A minibinder against a bacterial GCN5 family acetyltransferase

The surface this binder covers on the acetyltransferase is a pair of helices and the loops beside them, with a nonpolar patch ringed by charged side chains. The binder is a helical protein of 94 residues. Every structure here is a prediction, and the binding outcomes are computed from those structures rather than measured.

Target sequence: MKIRRATYEDLPDLLRLYGFLQSDDPVPDFRDAAVHRHWEAILRDPRLLYFVAEAEGKVASTCTLTLIPNLNRAMRPYGLIENVVTDPDFRQQGLATGVLHAALAQAWREGCYKVMLLTGSKKAETLRFYEKAGFLRGIKTGFIAYPE

Starting binder: SIKEKILKKLKAQKNAEEGFNFLVEVVMLGLKAEKKVGYKILKQFLQDNAKDLQKLIRTNKKFKDLFDTAKIYAEKIGQQEVHDAFLEVDKGLQ

Predicted complex (target, then binder):
């Protein structure tokens, strides 16, 4: 397997992977020019970091890391990981662990004092997966607000 | 071969629009080896079907939008020969 930063060319595969996430929203169409322009804007932002895992000639797992500037904690940034997804046909090959470790390593190189993620899953298997990947659960209480 | 497989599927498409749509899927969502071969086939397809594609661009806004998106994509990923083939189709539109 190969773990790397995403490039412009990865947009169609990223959108395909997002189709495996549980969401009511439709996945953007890789044929739509506005989607490509949005991806270009993301790629220009040095704080929005996309990671992918390649296996068998296919982009099969991804996560995103956002670097958040901070005044507190001696002005060290912190990170947020979102959109962790693996193609079901490629599960149990360590791909998701690989992208998470790459994201954490980059965050530490950027000087982050912590990296957080939230999961909607309550399954013990999912929680153990994140713990084995290096995350501690139960340290903070998560809250979510949605627009009205 | 990968080339023969893609060409067989391309020939099964009913018209130039469906052929173009198929090739865009190959180059954007195919396996890495299929993408590499797919760009060579797409270049030739653009050259061989320029008149049919120009008619579609003039008469079908959705197709024109896809054509332009694929053209820009080819440029952005460094497929210059394919991008040049897109530009040659555009020249016939005036």
């Amino acid at each position: 397997m190969k773990i790397r930063r995403a490039t412009y060319e990865d947009l169609p595969d990223l959108l395909r992977l997002y189709g495996f996430l549980q969401s009511d929203d439709p996945v953007p169409d890789f044929r739509d020019a506005a989607v490509h322009r949005h991806w270009e804007a993301i790629l220009r932002d040095p704080r929005l970091l996309y990671f992918v895992a390649e296996a068998e000639g296919k982009v099969a797992s991804t996560c995103t890391l956002t670097l958040i500037p901070n005044l507190n904690r001696a002005m060290r940034p912190y990170g947020l990981i979102e959109n962790v997804v693996t193609d079901p046909d490629f599960r149990q090959q360590g791909l998701a662990t690989g992208v998470l470790h790459a994201a954490l390593a980059q965050a530490w190189r950027e000087g982050c004092y912590k990296v957080m993620l939230l999961t909607g899953s309550k399954k013990a298997e999912t929680l153990r997966f994140y713990e084995k990947a290096g995350f501690l659960r139960g340290i903070k209480t998560g809250f979510i607000a949605y627009p009205e | 071969s990968i080339k023969e497989k893609i060409l067989k599927k391309l020939k099964a498409q009913k018209n130039a629009e469906e052929g173009f749509n198929f090739l865009v899927e190959v180059v954007m969502l195919g396996l890495k080896a299929e993408k590499k071969v797919g760009y060579k086939i797409l270049k030739q397809f653009l050259q061989d079907n320029a008149k049919d594609l120009q008619k579609l661009i003039r008469t079908n806004k959705k197709f024109k939008d896809l054509f332009d998106t694929a053209k820009i994509y080819a440029e952005k990923i460094g497929q210059q020969e394919v991008h040049d083939a897109f530009l040659e189709v555009d020249k016939g539109l005036q």

In the starting model, the binder's second helix lays M28 and L29 on target P12 and F30. Its fourth helix runs past target Y8, E9 and H36, where binder K76 pairs with target E40. Every swap is in the binder, and each mutant is built on the best design so far.

We begin with K32Y/Y73W. Binder K32 lies against target G57, with a hydrogen bond between their backbones, while Y73 sits on target Y8, E9, P12 and H36 and bonds to the E9 backbone. Predicted binding weakens. W73 keeps the packing without the hydrogen bond, Y32 makes no lasting contact, and M28 and L29 slip off target P12, although binder E25 gains a salt bridge to target R31. The larger rings may be shifting the second helix.

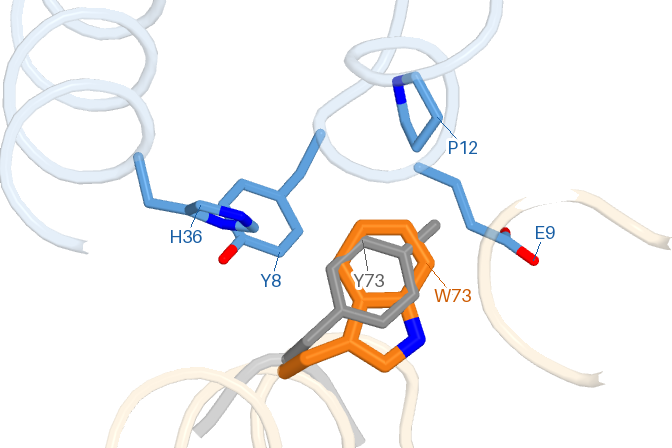
Y73W beside target Y8, E9, P12 and H36, with the old side chain gray, the new one orange and the target's residues blue. The close-ups each come from a single predicted structure, whose polar contacts are dashed; the text goes by what most predictions agree on, which may be fewer bonds.

M28F/K32F/L66E replaces the methionine on target P12 and F30, the lysine at target G57 and a leucine resting on target R31. The computed verdict is destabilizing. F28 reaches only F30, E66 touches R31 without forming a salt bridge, and binder K35 loses its bridge to target D13. F32 lets go of G57 as the tyrosine did, suggesting that this spot suits a flexible chain better than a ring.

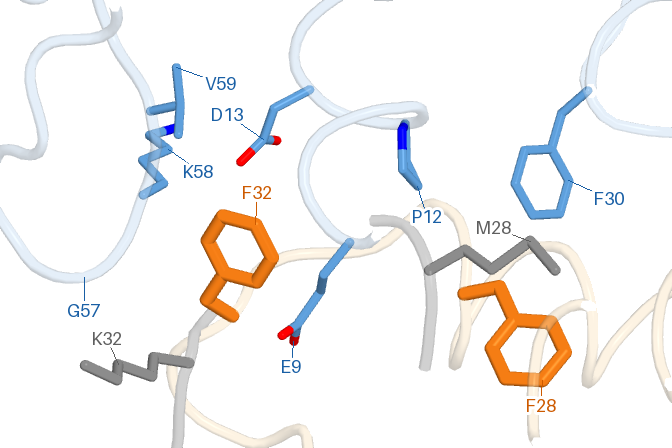
M28F and K32F near target P12, D13, F30 and G57.

L29A/K35M changes the leucine that spans target P12, R16 and F30, and the lysine paired with target D13. With these swaps, the starting design is predicted to be by far the better binder. The mutant cannot be placed reliably on the target. Giving up nonpolar bulk and a charge pair together is a plausible cause.

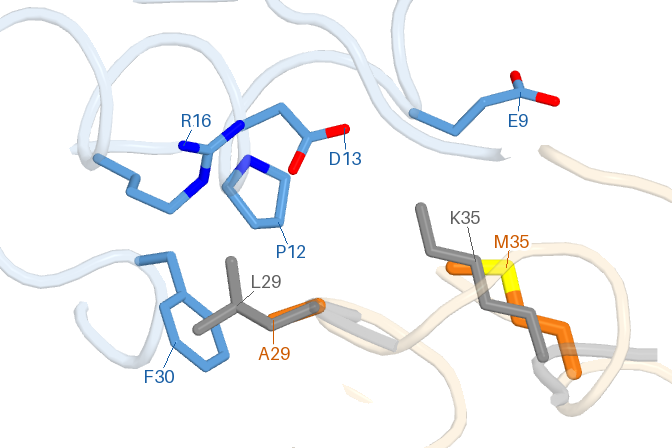
L29A and K35M with target P12, D13, R16 and F30.

L29A/L31F/L66K shortens the same leucine and replaces those touching target K58 and R31. Predicted affinity decreases. A29 reaches only target F30, and the bridge from binder K35 to target D13 goes. F31 still lies on K58, and K66 and E25 form bridges to target D29 and R31 respectively, but these apparently cannot make up for the losses.

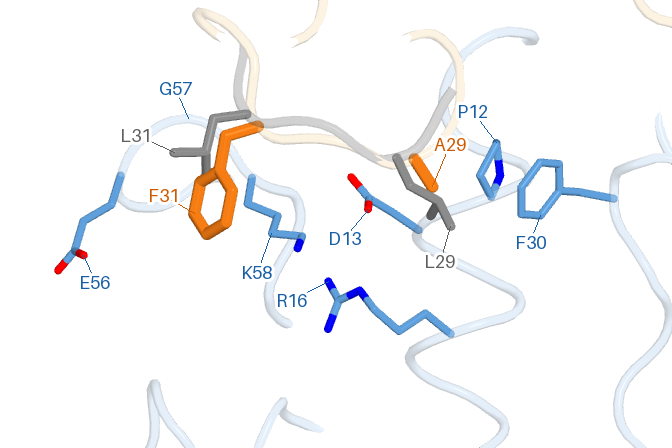
L29A and L31F near target P12, R16, F30 and K58.

V24S/L29M alters a valine that grazes target F30, along with the leucine on P12, R16 and F30. The binder's modelled hold loosens sharply, and no dependable bound arrangement emerges. Serine is more polar than valine and methionine more flexible than leucine, so either could unsettle the packing around F30.

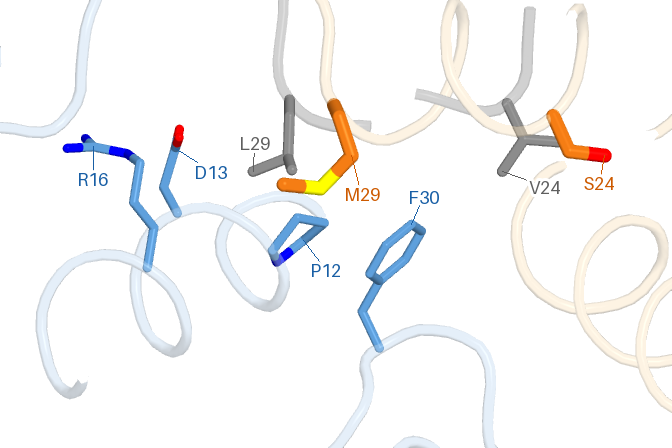
V24S and L29M with target P12, R16 and F30.

L31Y/K32R involves the leucine on target K58 and the lysine on target G57. The change is predicted to help binding, and both swaps are carried forward. Y31 stays on K58, while R32 keeps the packing and backbone bond at G57 and adds a salt bridge to target E54. Arginine's longer reach is the likely explanation, though the tyrosine may contribute.

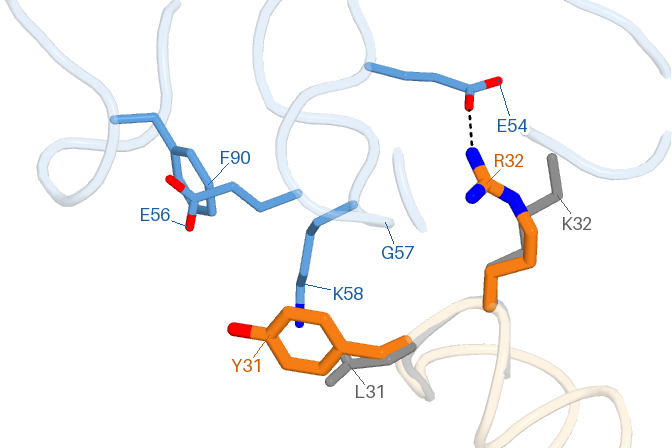
L31Y and K32R beside target E54, G57 and K58.

I2V/D65S/Y73F combines two positions that make no regular target contact with the tyrosine on target Y8, E9, P12 and H36. Predicted binding improves, and all three swaps stay. F73 keeps the same neighbors without the hydrogen bond to E9, so the ring seems to matter more than its hydroxyl. The contacts do not show which swap brings the gain.

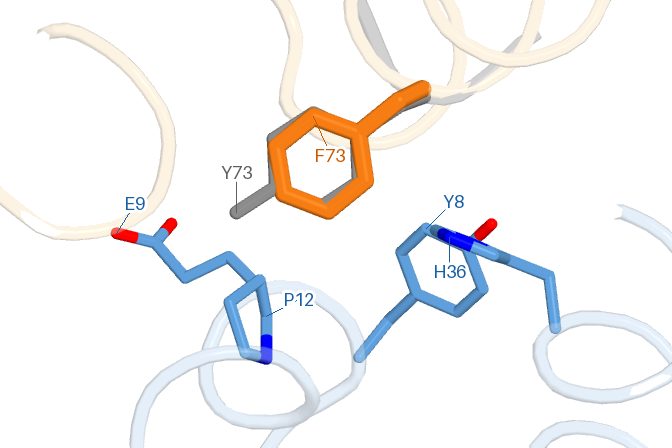
Y73F among target Y8, E9, P12 and H36.

In L29K/Y31F, the outgoing leucine covers target P12, R16 and F30 and now also has a backbone hydrogen bond to target K58, and the tyrosine lies along G57 and K58. The pair is computed to be strongly destabilizing, leaving no credible model of the complex. A positive charge on a nonpolar patch beside target R16 is the obvious suspect, but the lost hydroxyl could matter too.

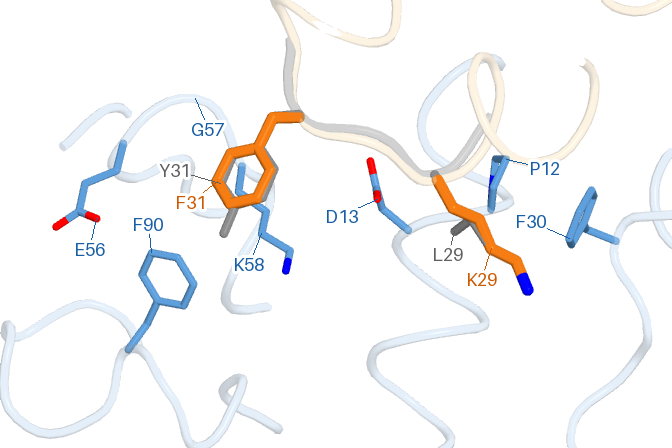
L29K and Y31F near target P12, F30, G57 and K58.

Y31F/K35S/L66W changes that tyrosine again, with the lysine paired to target D13 and the leucine on target R31. The best design so far is expected to bind much better than this mutant, whose position on the target is uncertain. Serine cannot replace the salt bridge, and tryptophan may crowd R31, but the effects cannot be separated.

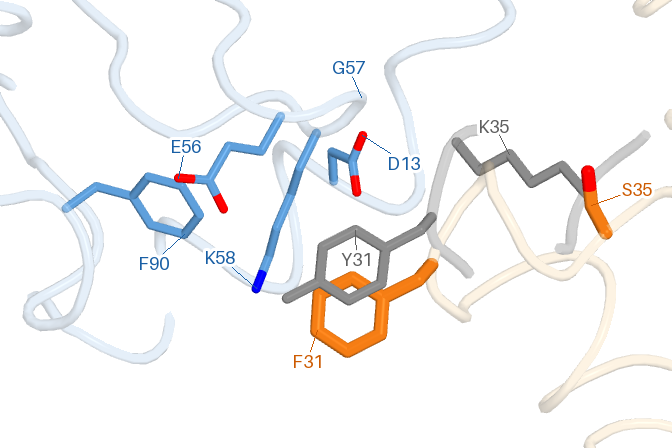
Y31F and K35S with target D13, G57 and K58.

E25Q/L29M/L66N replaces a glutamate that brushes target R31, the leucine packed on that arginine, and L29 on the P12 patch. Predicted affinity falls steeply. Yet M29 still covers target P12, R16 and F30, Q25 touches F30 and N66 stays on R31. The backbone bond from position 29 to target K58 is gone, but the contacts hardly explain so large a drop.

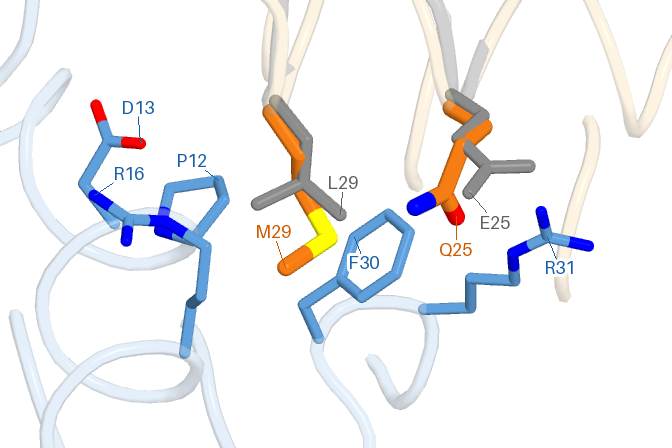
E25Q and L29M beside target P12, R16, F30 and R31.

M28F/L29Q changes both residues that share target P12 and F30. The modelled grip becomes much looser. Both newcomers still touch that pair, and Q29 bonds to the P12 backbone, but it loses target R16 and the bond to K58. An amide probably pays more for shedding water here than one hydrogen bond returns, and the rigid F28 may add to the cost.

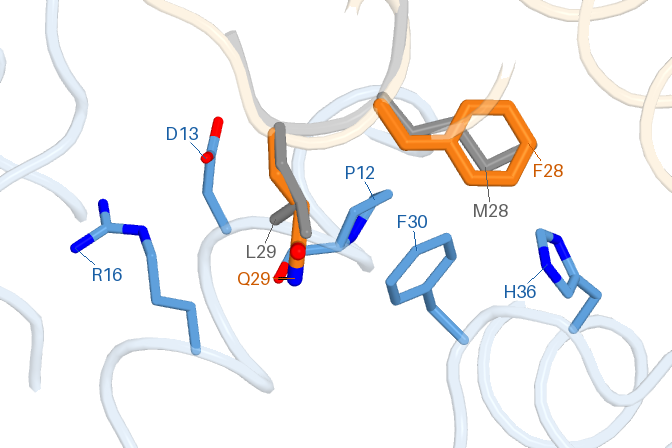
M28F and L29Q with target P12, R16 and F30.

E25D/L29W shortens the glutamate near target R31 and enlarges the leucine on P12, R16 and F30. This is predicted to hurt binding badly. D25 loses touch with the target, while W29 keeps those packing partners and trades the K58 bond for one to the P12 backbone. Binder L66 and F73 now meet target F30 and I77 leaves target Y8, as though the fourth helix has shifted to accommodate the bulk.

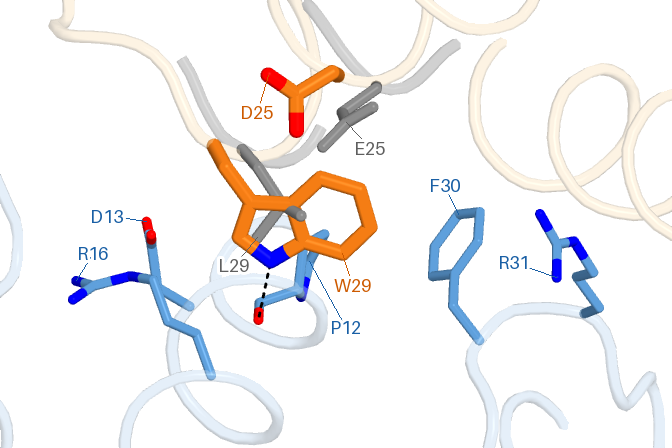
E25D and L29W near target P12, R16, F30 and R31.

N21W/E25D/I77K takes two residues at the margin of target R31 and the isoleucine on target Y8 and E9. Computed binding is far weaker. W21 packs on R31 and D25 forms a salt bridge with it, but K77 touches only E9, without a bridge. Losing the nonpolar cover on Y8 may outweigh the new contacts.

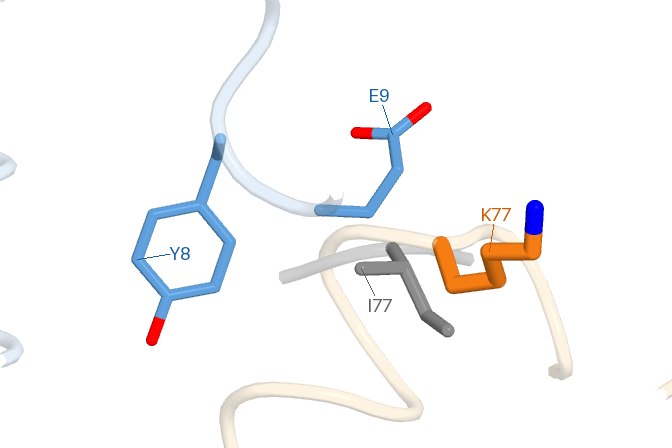
I77K beside target Y8 and E9.

A16P/A70V replaces alanines in the second and fourth helices, neither in sustained contact with the target. The predicted verdict is stabilizing, and both are kept. The new residues also stay clear of the target, but binder E25 now forms a salt bridge with target R31. Proline's rigidity or valine's bulk may adjust the helices, though that bridge has also appeared in losing mutants and need not be the cause.

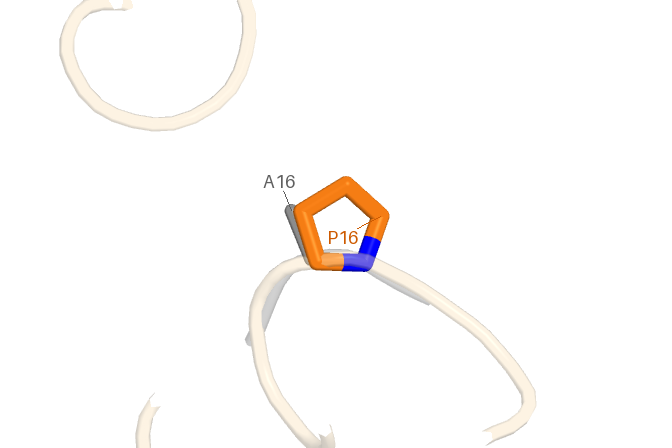
A16P, with no target residue close enough to be drawn.

E34Q/Y39R/K62E changes three more residues with no settled partner on the target. With these in place, the best design so far is predicted to remain the better binder. R39 bridges to target E9 and E62 to target R31, but binder E25 loses R31, L29 leaves target F30 and F73 leaves target H36. The new charge pairs seem to pull the binder away from its packing.

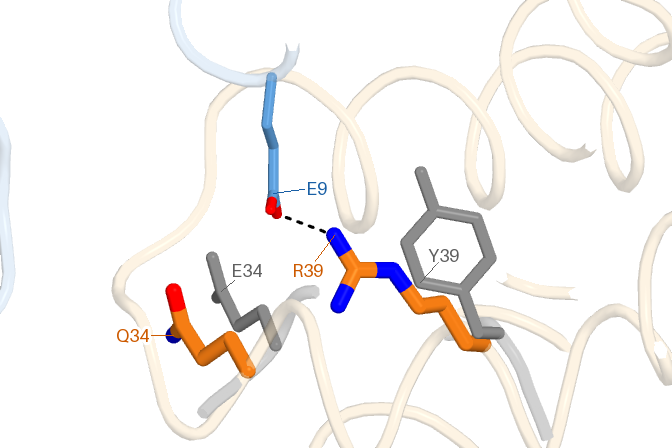
E34Q and Y39R, shown with target E9.

Q44K/R58K alters two residues of the binder's third helix that do not engage the target. Predicted affinity is about the same, so the swaps are not adopted. Neither lysine finds a partner, as one might expect for polar exchanges outside the interface.

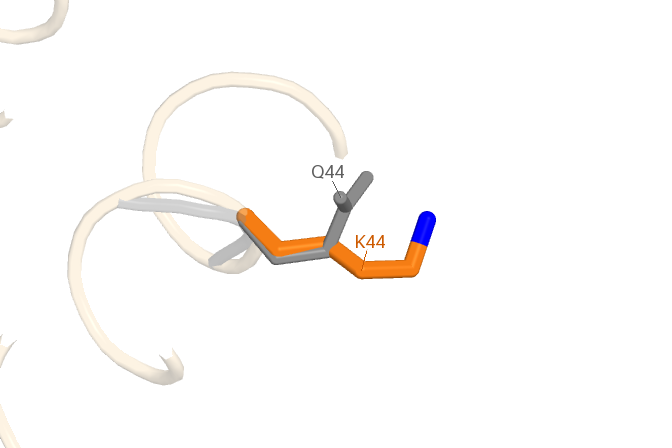
Q44K, with no target residue near enough to show.

L53I/I72E likewise changes residues with no consistent target contact. The modelled hold is roughly unchanged, and these swaps are left out too. I53 stays out of the interface, while E72 comes near target E40. The like charges cost little overall, perhaps because both can remain in water.

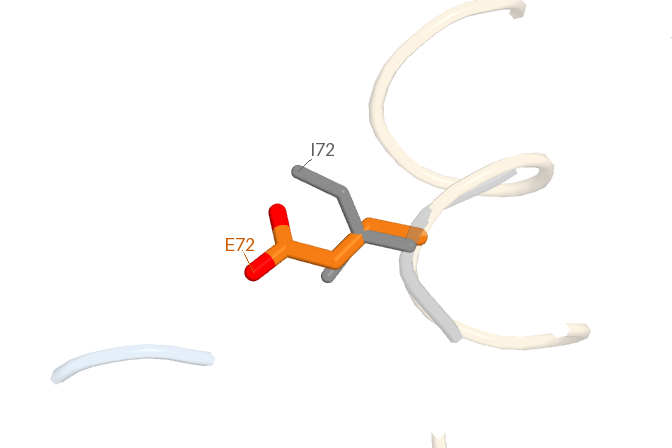
I72E, drawn without any target residue because none is close enough.

The best design overall carries I2V/A16P/L31Y/K32R/D65S/A70V/Y73F. It is predicted to bind far better than the start, and its interface is modelled with confidence.

Final binder: SVKEKILKKLKAQKNPEEGFNFLVEVVMLGYRAEKKVGYKILKQFLQDNAKDLQKLIRTNKKFKSLFDTVKIFAEKIGQQEVHDAFLEVDKGLQ

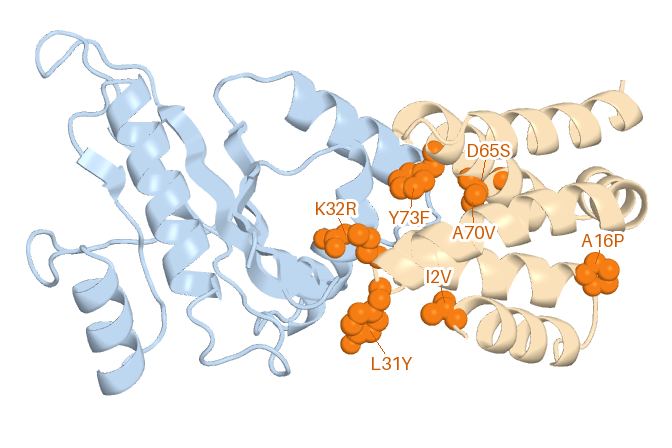
The final complex, with the target pale blue, the binder pale orange and the side chains that differ from the start as orange spheres.

The predictions favor a nonpolar center made of binder M28 and L29 on target P12 and F30, F73 among target Y8, E9, P12 and H36, and I77 on target Y8 and E9. Leucine looks best at 29: every mutant with a smaller, larger, more flexible, polar or charged residue there fares worse, though each also carries other swaps. At the edges, the models favor binder Y31 on target K58, L66 on target R31 and T69 on target H36, with complementary charges from binder R32 to target E54, K35 to D13, K76 to E40 and E25 to R31. They argue against aromatic rings at binder positions 28 and 32, removing the charge at 35, adding one at 77, and buying extra salt bridges at the expense of the central packing.